Biochemist: What is the target, and where does the binder sit?

Structural biologist: It is a phosphopantetheine-binding protein from Paenibacillus, or possibly one domain of it. The binder, a nanobody, covers a largely hydrophobic helix, an acidic loop and a nearby strand. All structures and binding effects here come from computation rather than measurement.

Biochemist: The target sequence is: MNRDQCKQQLLEVMRTKLNLHHIERLEEKMHLQEELRIDSVTLIQLLVYIELEMGYEVPDEDIEPSTFKTVEGLIDFIATLERNDLHQVSVQSNTEDKQ

The starting nanobody is: QVQLVESGGGSVQAGGSLRLSCAASGNTSSILAVGWFRQAPGKEREGVAALIPIVDTTYYADSVKGRFTVSLDNAKNTVYLQMNSLKPEDTALYYCAAKDLGRVNLRLIPEGFYYWGQGTQVTVSA

In silico complex, binder last:
């Protein structure tokens, strides 16, 4: 994975899916909680969106939100993931359900 | 420590509708996702649909997309599966299942879900 591409995908998810509009760009040294204001619940949401929007498969194991401190740590984690099989997941847009 | 109870199964003619309910009790605040699965005689249990409350997202198997809808009633801790335009091939034992917040893998396969209901039968006649 290109790390710059990963940062851009993460930024798009943060802004468009998590409504974190205060985040204009990501730098790897940034702290997820203290600088980006991403709390434990929001981090779980981000991990779900890494699967739904970015197309990665998170391992079926317990993941503690506190494991991820920085953008660098999150990108390192994503770099270990395989791409998911689109045939296994067919996602229906939330905006369609809400309309 | 989570209990799931399905209801709403029955017999219906092709083209008809049914609504299944999955009532959850116990430590429901720890649930990441609720999924619906089905198993026809002689076949493997397959994923049908899921709801992920924390991101307000639903997803569906291609075979039911556009016909089935999952929804949540938070006040009753109950997930619904609205099944429209039913076909004979939808005949199966339907289960609801759930997984915990720490288990963020979203594959709609039985191995990913820890809590299971007992199932409710849906029979669609031609």

Numbering runs sequentially along each chain, without an antibody scheme. What does Val55Phe + Thr57Ser + Thr58Pro + Leu101Met do to the binder?

Structural biologist: The predicted effect is strongly negative, leaving no reliable binding pose. Originally, Val55 rests against target Gln45, Val48 and Tyr49, Thr57 meets target Leu52, and Leu101 grazes target Ile44. Thr58 pairs backbones with target Gln92. Proline, lacking an amide hydrogen, could disrupt that pairing, and phenylalanine could crowd the helix, but neither is tested alone.

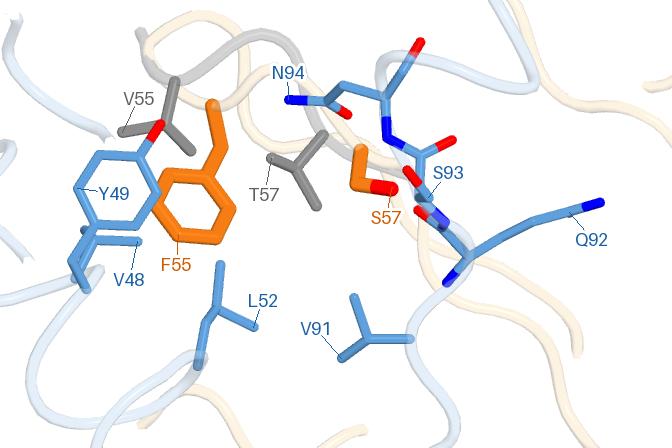
Val55Phe and Thr57Ser are overlaid on the earlier pose near target Val48, Tyr49 and Leu52, with old side chains gray, new ones orange and target residues blue. Throughout, dashed lines are the polar contacts of just the one model drawn; the text follows the consensus of the predictions, so the two can differ.

Biochemist: What about Asp56Gly in CDR2?

Structural biologist: It is predicted to be severely deleterious. Asp56 forms a salt bridge with target Lys98, whereas the variant cannot be placed with confidence. Glycine removes the side chain and may make this stretch too flexible. The starting design remains the current lead.

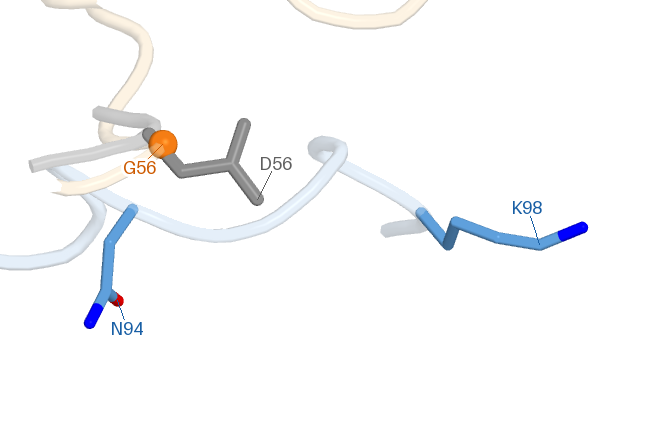
Asp56Gly is shown with target Asn94 and Lys98.

Biochemist: And Ala33Met in CDR1?

Structural biologist: This variant is a better predicted binder and becomes the current lead. Neither residue contacts the target steadily, although binder Lys99 gains a salt bridge to target Asp60. Methionine may act indirectly by adjusting how the binder's loops sit.

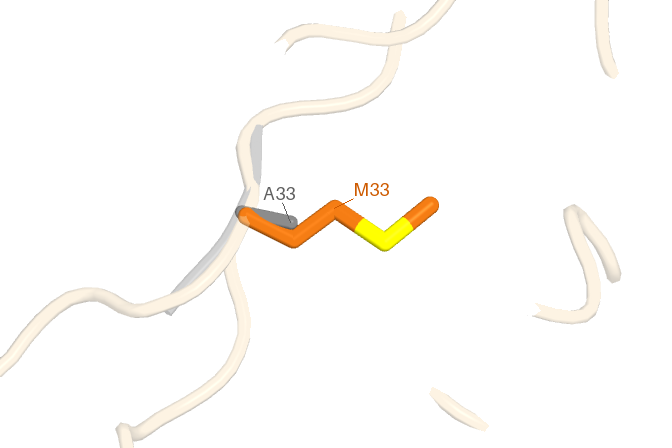
Ala33Met is shown with no target residue close enough to draw.

Biochemist: How does Tyr59Leu fare?

Structural biologist: The predicted effect is positive, so it joins Ala33Met in the current lead. This CDR2 position trades contact with target Val89 for Val91. Binder Asp56 and Tyr60 gain hydrogen bonds to target Asn94 and Ser90, respectively, while target Val48 now meets binder Leu106 instead of Ile52. The smaller side chain may let CDR2 settle against the strand.

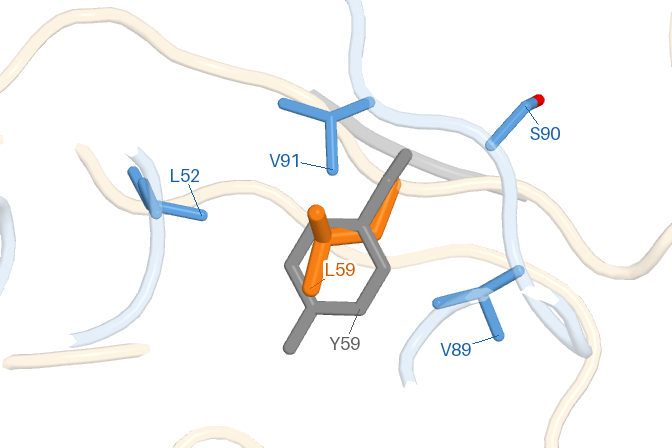
Tyr59Leu appears beside target Leu52, Val89 and Val91.

Biochemist: What happens with Ile54Tyr, also in CDR2?

Structural biologist: It gives a poorer predicted binder. Isoleucine lies against target Val41, Ile44 and Gln45. Tyrosine keeps only the Val41 contact and the backbone hydrogen bond to Gln45, and binder Tyr60 loses a bond to target Ser90. A bulky aromatic ring may fit this helical surface less comfortably.

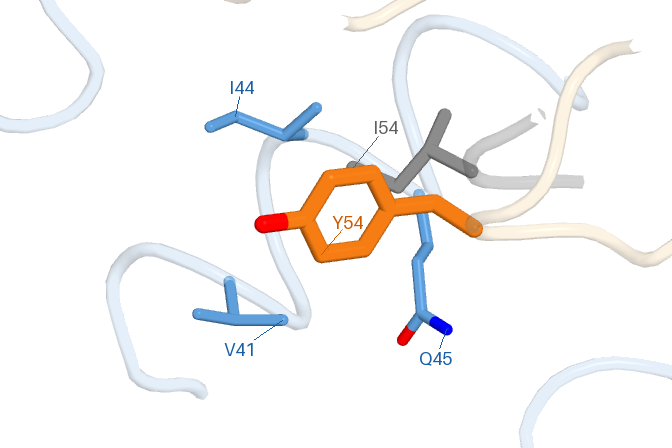
Ile54Tyr is shown with target Val41, Ile44 and Gln45.

Biochemist: And Leu106Pro in CDR3?

Structural biologist: That is predicted to be deleterious. Proline still touches target Val48, Glu51 and Leu52, but cannot donate leucine's backbone hydrogen bond to Glu51, a plausible cause. Binder Arg107 gains interactions with target Glu51 and Val58, while binder Asp56 and Thr57 lose contacts with target Asn94 and Leu52.

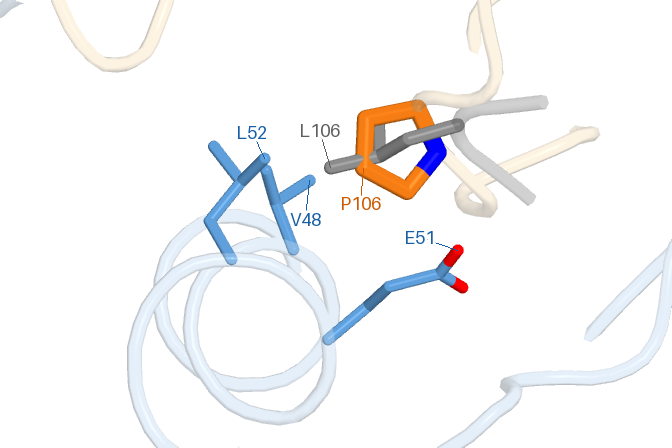
Leu106Pro appears with target Val48, Glu51 and Leu52.

Biochemist: What about Ile54Leu + Asp56Asn + Thr58Asn + Arg103His?

Structural biologist: Together they are predicted to be neutral, and the current lead stands. The CDR2 replacements keep backbone hydrogen bonds to target Gln45, Asn94 and Gln92, despite shedding some other contacts. In CDR3, histidine gives up arginine's interactions with target Asp60. The preserved backbone bonding may explain the tolerance.

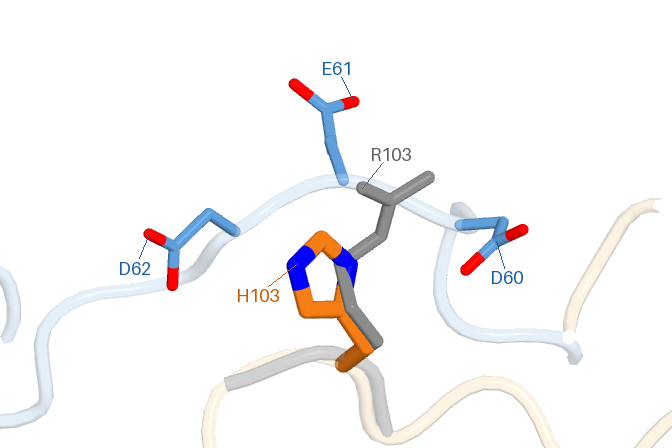
Arg103His is shown beside target Asp60, Glu61 and Asp62.

Biochemist: How does Ile52Val + Thr57Met + Leu59Trp + Asn105Tyr compare?

Structural biologist: It is a far poorer predicted binder, with no dependable pose. In the current lead, Ile52 skims target Val48, while Thr57 and Leu59 contact target Leu52 and Val91. Asn105 in CDR3 hydrogen-bonds to target Glu57 and the Val58 backbone. Three larger side chains could overcrowd the interface, though their effects cannot be separated.

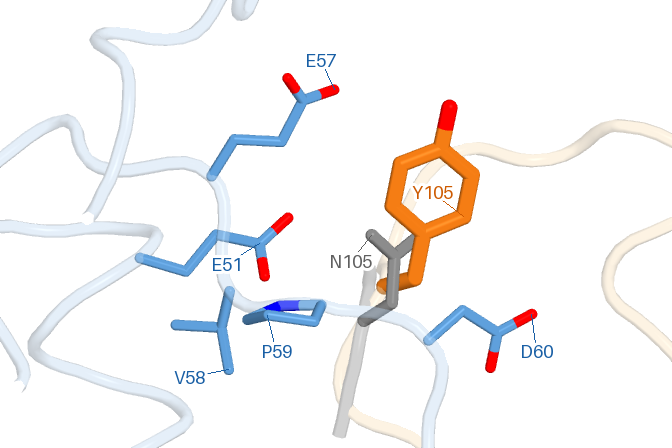
Asn105Tyr appears with target Glu57, Val58 and Asp60.

Biochemist: What does Arg103His do alone?

Structural biologist: The predicted effect is negligible, so arginine stays. Histidine still lies against target Glu61 and Asp62, but loses the salt bridge, hydrogen bond and packing with target Asp60. Elsewhere, binder Leu106 picks up target Leu86, and binder Tyr60 loses a bond to target Ser90. This particular salt bridge seems dispensable.

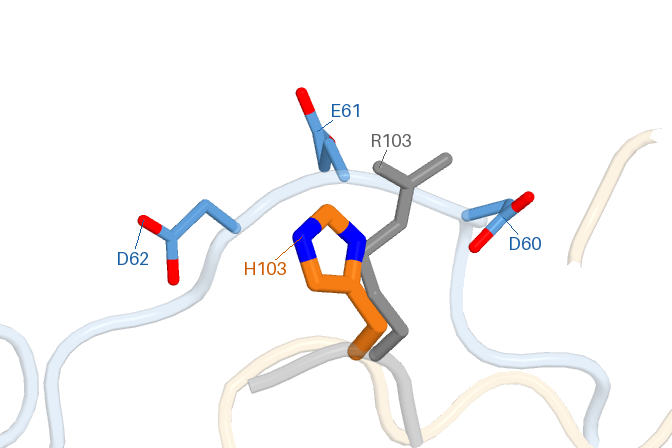
Arg103His is drawn with target Asp60, Glu61 and Asp62.

Biochemist: And Thr58Ser + Asp100Leu + Leu101Arg + Gly102Pro?

Structural biologist: The combination is predicted to be beneficial, and all four mutations enter the current lead. Ser58 keeps the backbone pairing with target Gln92 and swaps a further Gln92 hydrogen bond for one to Asn94. In CDR3, Pro102 retains glycine's backbone bond to target Ile63 and adds packing against target Asp62 and Glu64. Arg101 touches target Ile44 as leucine does, and position 100 has no lasting contact either way.

Proline may stiffen the loop, and removing aspartate while adding arginine may suit the acidic surface. No single mutation can take the credit.

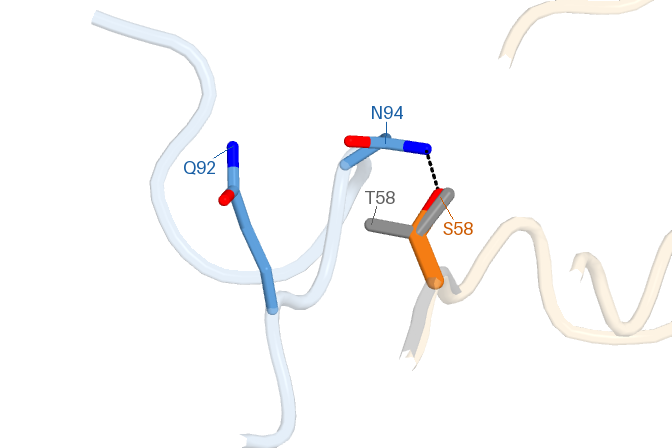
Thr58Ser is shown with target Gln92 and Asn94.

Biochemist: What about Leu32Ile in CDR1?

Structural biologist: It is predicted to be neutral and is not kept. Leucine only brushes target Ile44 and Val48, and isoleucine brushes Ile44, so there seems little at stake in exchanging these isomers.

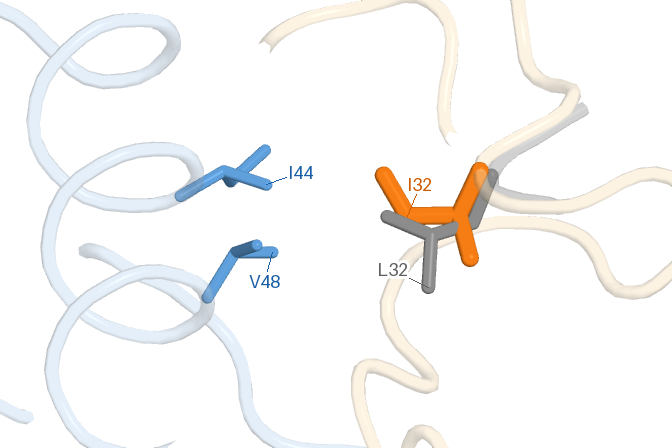
Leu32Ile appears near target Ile44 and Val48.

Biochemist: What comes of Ile54Lys + Lys99Tyr + Arg107Tyr + Leu108Asp?

Structural biologist: The predicted effect is large and negative, and no convincing pose emerges. The mutations remove the Lys99 and Arg107 salt bridges to target Asp60 and Glu57, and put a charge where Ile54 meets hydrophobic target Ile44. Leu108 has no stable contact, but aspartate there makes CDR3 more negative against an acidic partner. Any of these could contribute.

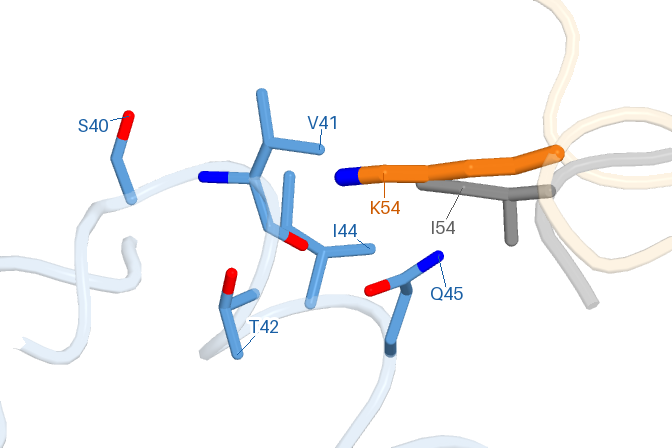
Ile54Lys is overlaid on the earlier pose near target Val41, Ile44 and Gln45.

Biochemist: And Ile54Tyr + Asp56Glu + Thr57Asp + Glu111Met?

Structural biologist: This is a poorer predicted binder. Glu56 loses aspartate's contacts with target Asn94 and Thr95, and Asp57 scarcely reaches target Leu52, a hydrophobic neighbor unlikely to favor a carboxylate. Position 111 stays marginal. Tyr54 keeps the helix contacts here and adds target Val41, so the trouble may lie more at binder positions 56 and 57, although Ile54Tyr alone is also unfavorable in the earlier prediction.

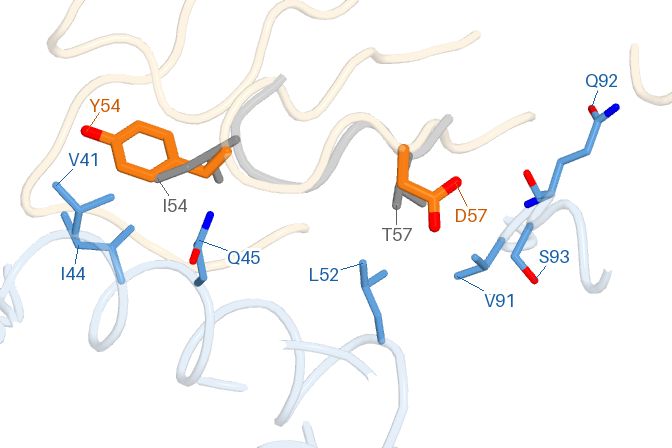
Ile54Tyr and Thr57Asp appear with target Ile44, Gln45, Leu52 and Ser93.

Biochemist: How about Leu59Met?

Structural biologist: The predicted effect is neutral, and leucine stays. Methionine keeps target Val89 but not Val91, and binder Tyr60 stops resting on target Gln92. Another nonaromatic hydrophobic side chain appears acceptable here.

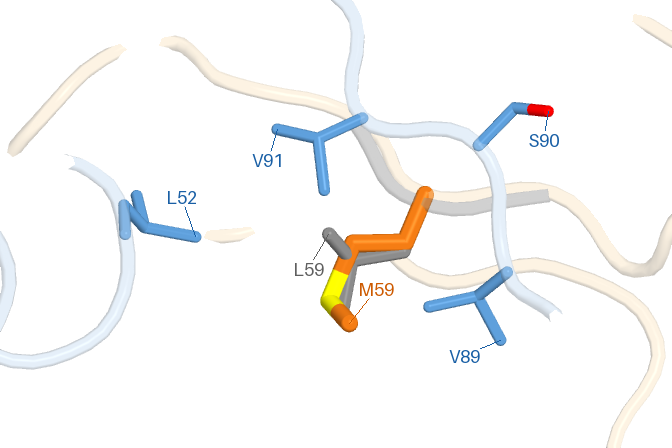
Leu59Met is shown with target Leu52, Val89 and Val91.

Biochemist: What does Ile109Thr do in CDR3?

Structural biologist: The variant is neither a better nor a poorer predicted binder, so the current lead is unchanged. Neither side chain engages the target consistently, which probably explains why added polarity is tolerated.

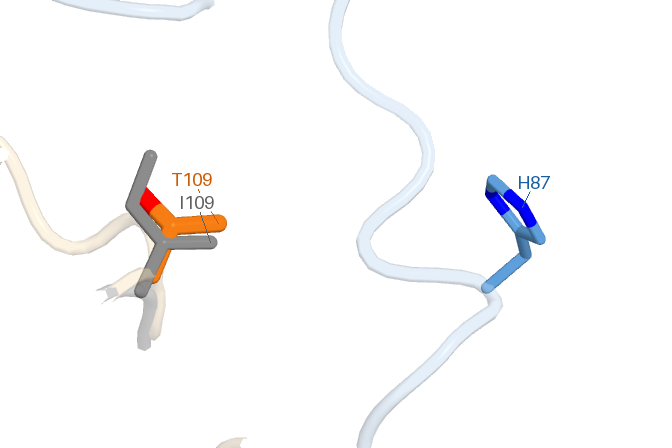
Ile109Thr is drawn with target His87.

Biochemist: And Ile54Leu by itself?

Structural biologist: It is predicted to be neutral and is not adopted. Leucine loses isoleucine's packing against target Ile44 and Gln45 but preserves the backbone hydrogen bond to Gln45. That exact packing therefore seems unnecessary with a similarly sized aliphatic residue.

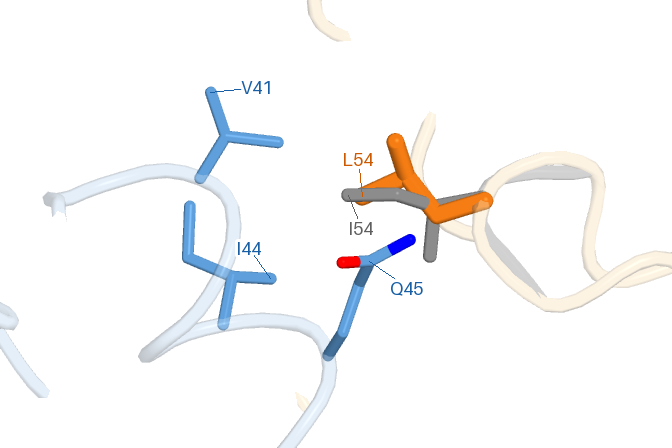
Ile54Leu appears beside target Val41, Ile44 and Gln45.

Biochemist: What about Leu51Asn + Ile52Ala + Asn105Ser + Arg107Tyr?

Structural biologist: The predicted effect is negative. Binder positions 51 and 52 have little target contact to lose. Ser105 hydrogen-bonds to target Glu51 in place of Glu57 and the Val58 backbone. Tyr107 lies against target Glu51 and Glu57 but cannot reproduce arginine's salt bridge. Binder Leu59, Arg103 and Val104 also lose contacts. A weaker polar match to the acidic loop is one possible explanation.

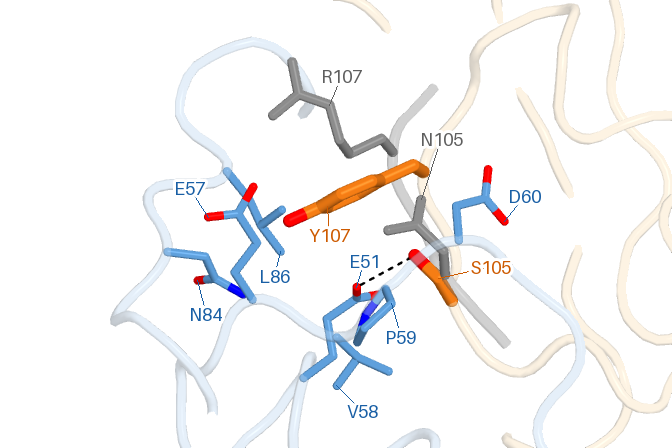
Arg107Tyr and Asn105Ser are shown with target Glu51, Glu57 and Val58.

Biochemist: And Leu59Ile + Asn105Ser + Arg107Lys + Tyr114Val?

Structural biologist: That set is predicted to be deleterious, despite new contacts elsewhere with target Gln88 and Ile63. Lys107 preserves the salt bridge to target Glu57, while Ser105 keeps the bond to target Val58 but loses the one to Glu57. Ile59 retains target Val91 without Val89, and Val114 loses a faint touch on target Asp60. Both serine-bearing variants at position 105 hint that asparagine's reach matters, but neither isolates it.

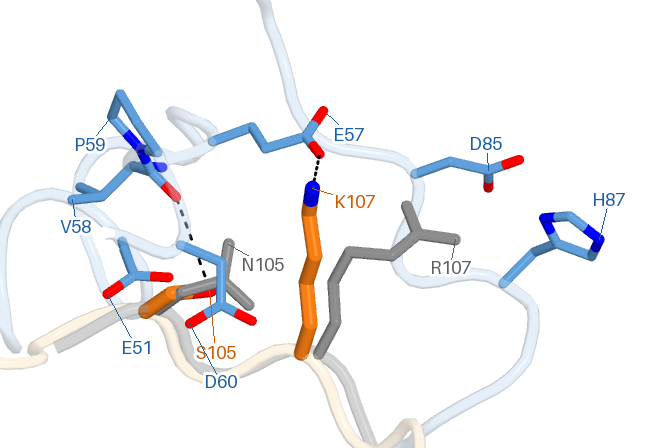
Asn105Ser and Arg107Lys appear with target Glu57, Val58 and Asp60.

Biochemist: Which design comes out best overall?

Structural biologist: The one carrying Ala33Met + Thr58Ser + Tyr59Leu + Asp100Leu + Leu101Arg + Gly102Pro. It is a far better predicted binder than the starting nanobody, with a confidently modelled interface.

Its sequence is: QVQLVESGGGSVQAGGSLRLSCAASGNTSSILMVGWFRQAPGKEREGVAALIPIVDTSLYADSVKGRFTVSLDNAKNTVYLQMNSLKPEDTALYYCAAKLRPRVNLRLIPEGFYYWGQGTQVTVSA

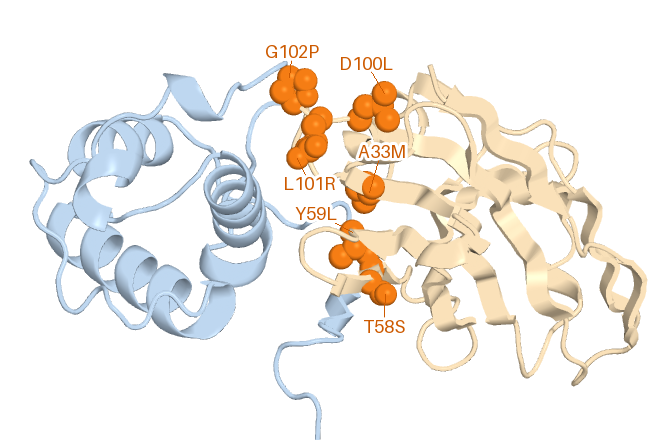
The whole final complex shows the target in pale blue, the binder in pale orange and side chains differing from the start as orange spheres.

Biochemist: So what does this target want from a binder?

Structural biologist: Against the target helix, the predictions favor modestly sized, uncharged side chains: isoleucine or leucine at binder position 54, with Val55, Thr57 and Leu106. Along the target strand and the adjoining loop, they favor backbone pairing through binder positions 56, 58 and 60, a short polar residue at 56, and leucine or methionine at 59. Away from direct contact, methionine is preferred to alanine at 33.

At the acidic loop, they favor a positively charged CDR3, with binder Lys99 and Arg107 forming salt bridges, Asn105 supplying hydrogen bonds and Val104 making hydrophobic contact. Pro102 fits there too, though its support comes from a combination, and position 103 accepts histidine.

The predictions argue against glycine at binder position 56, tyrosine at 54 and proline at 106. With less certainty about individual causes, they also disfavor combinations that crowd CDR2, place charges against the helix's hydrophobic residues, or strip CDR3 of its polar links to target Glu57.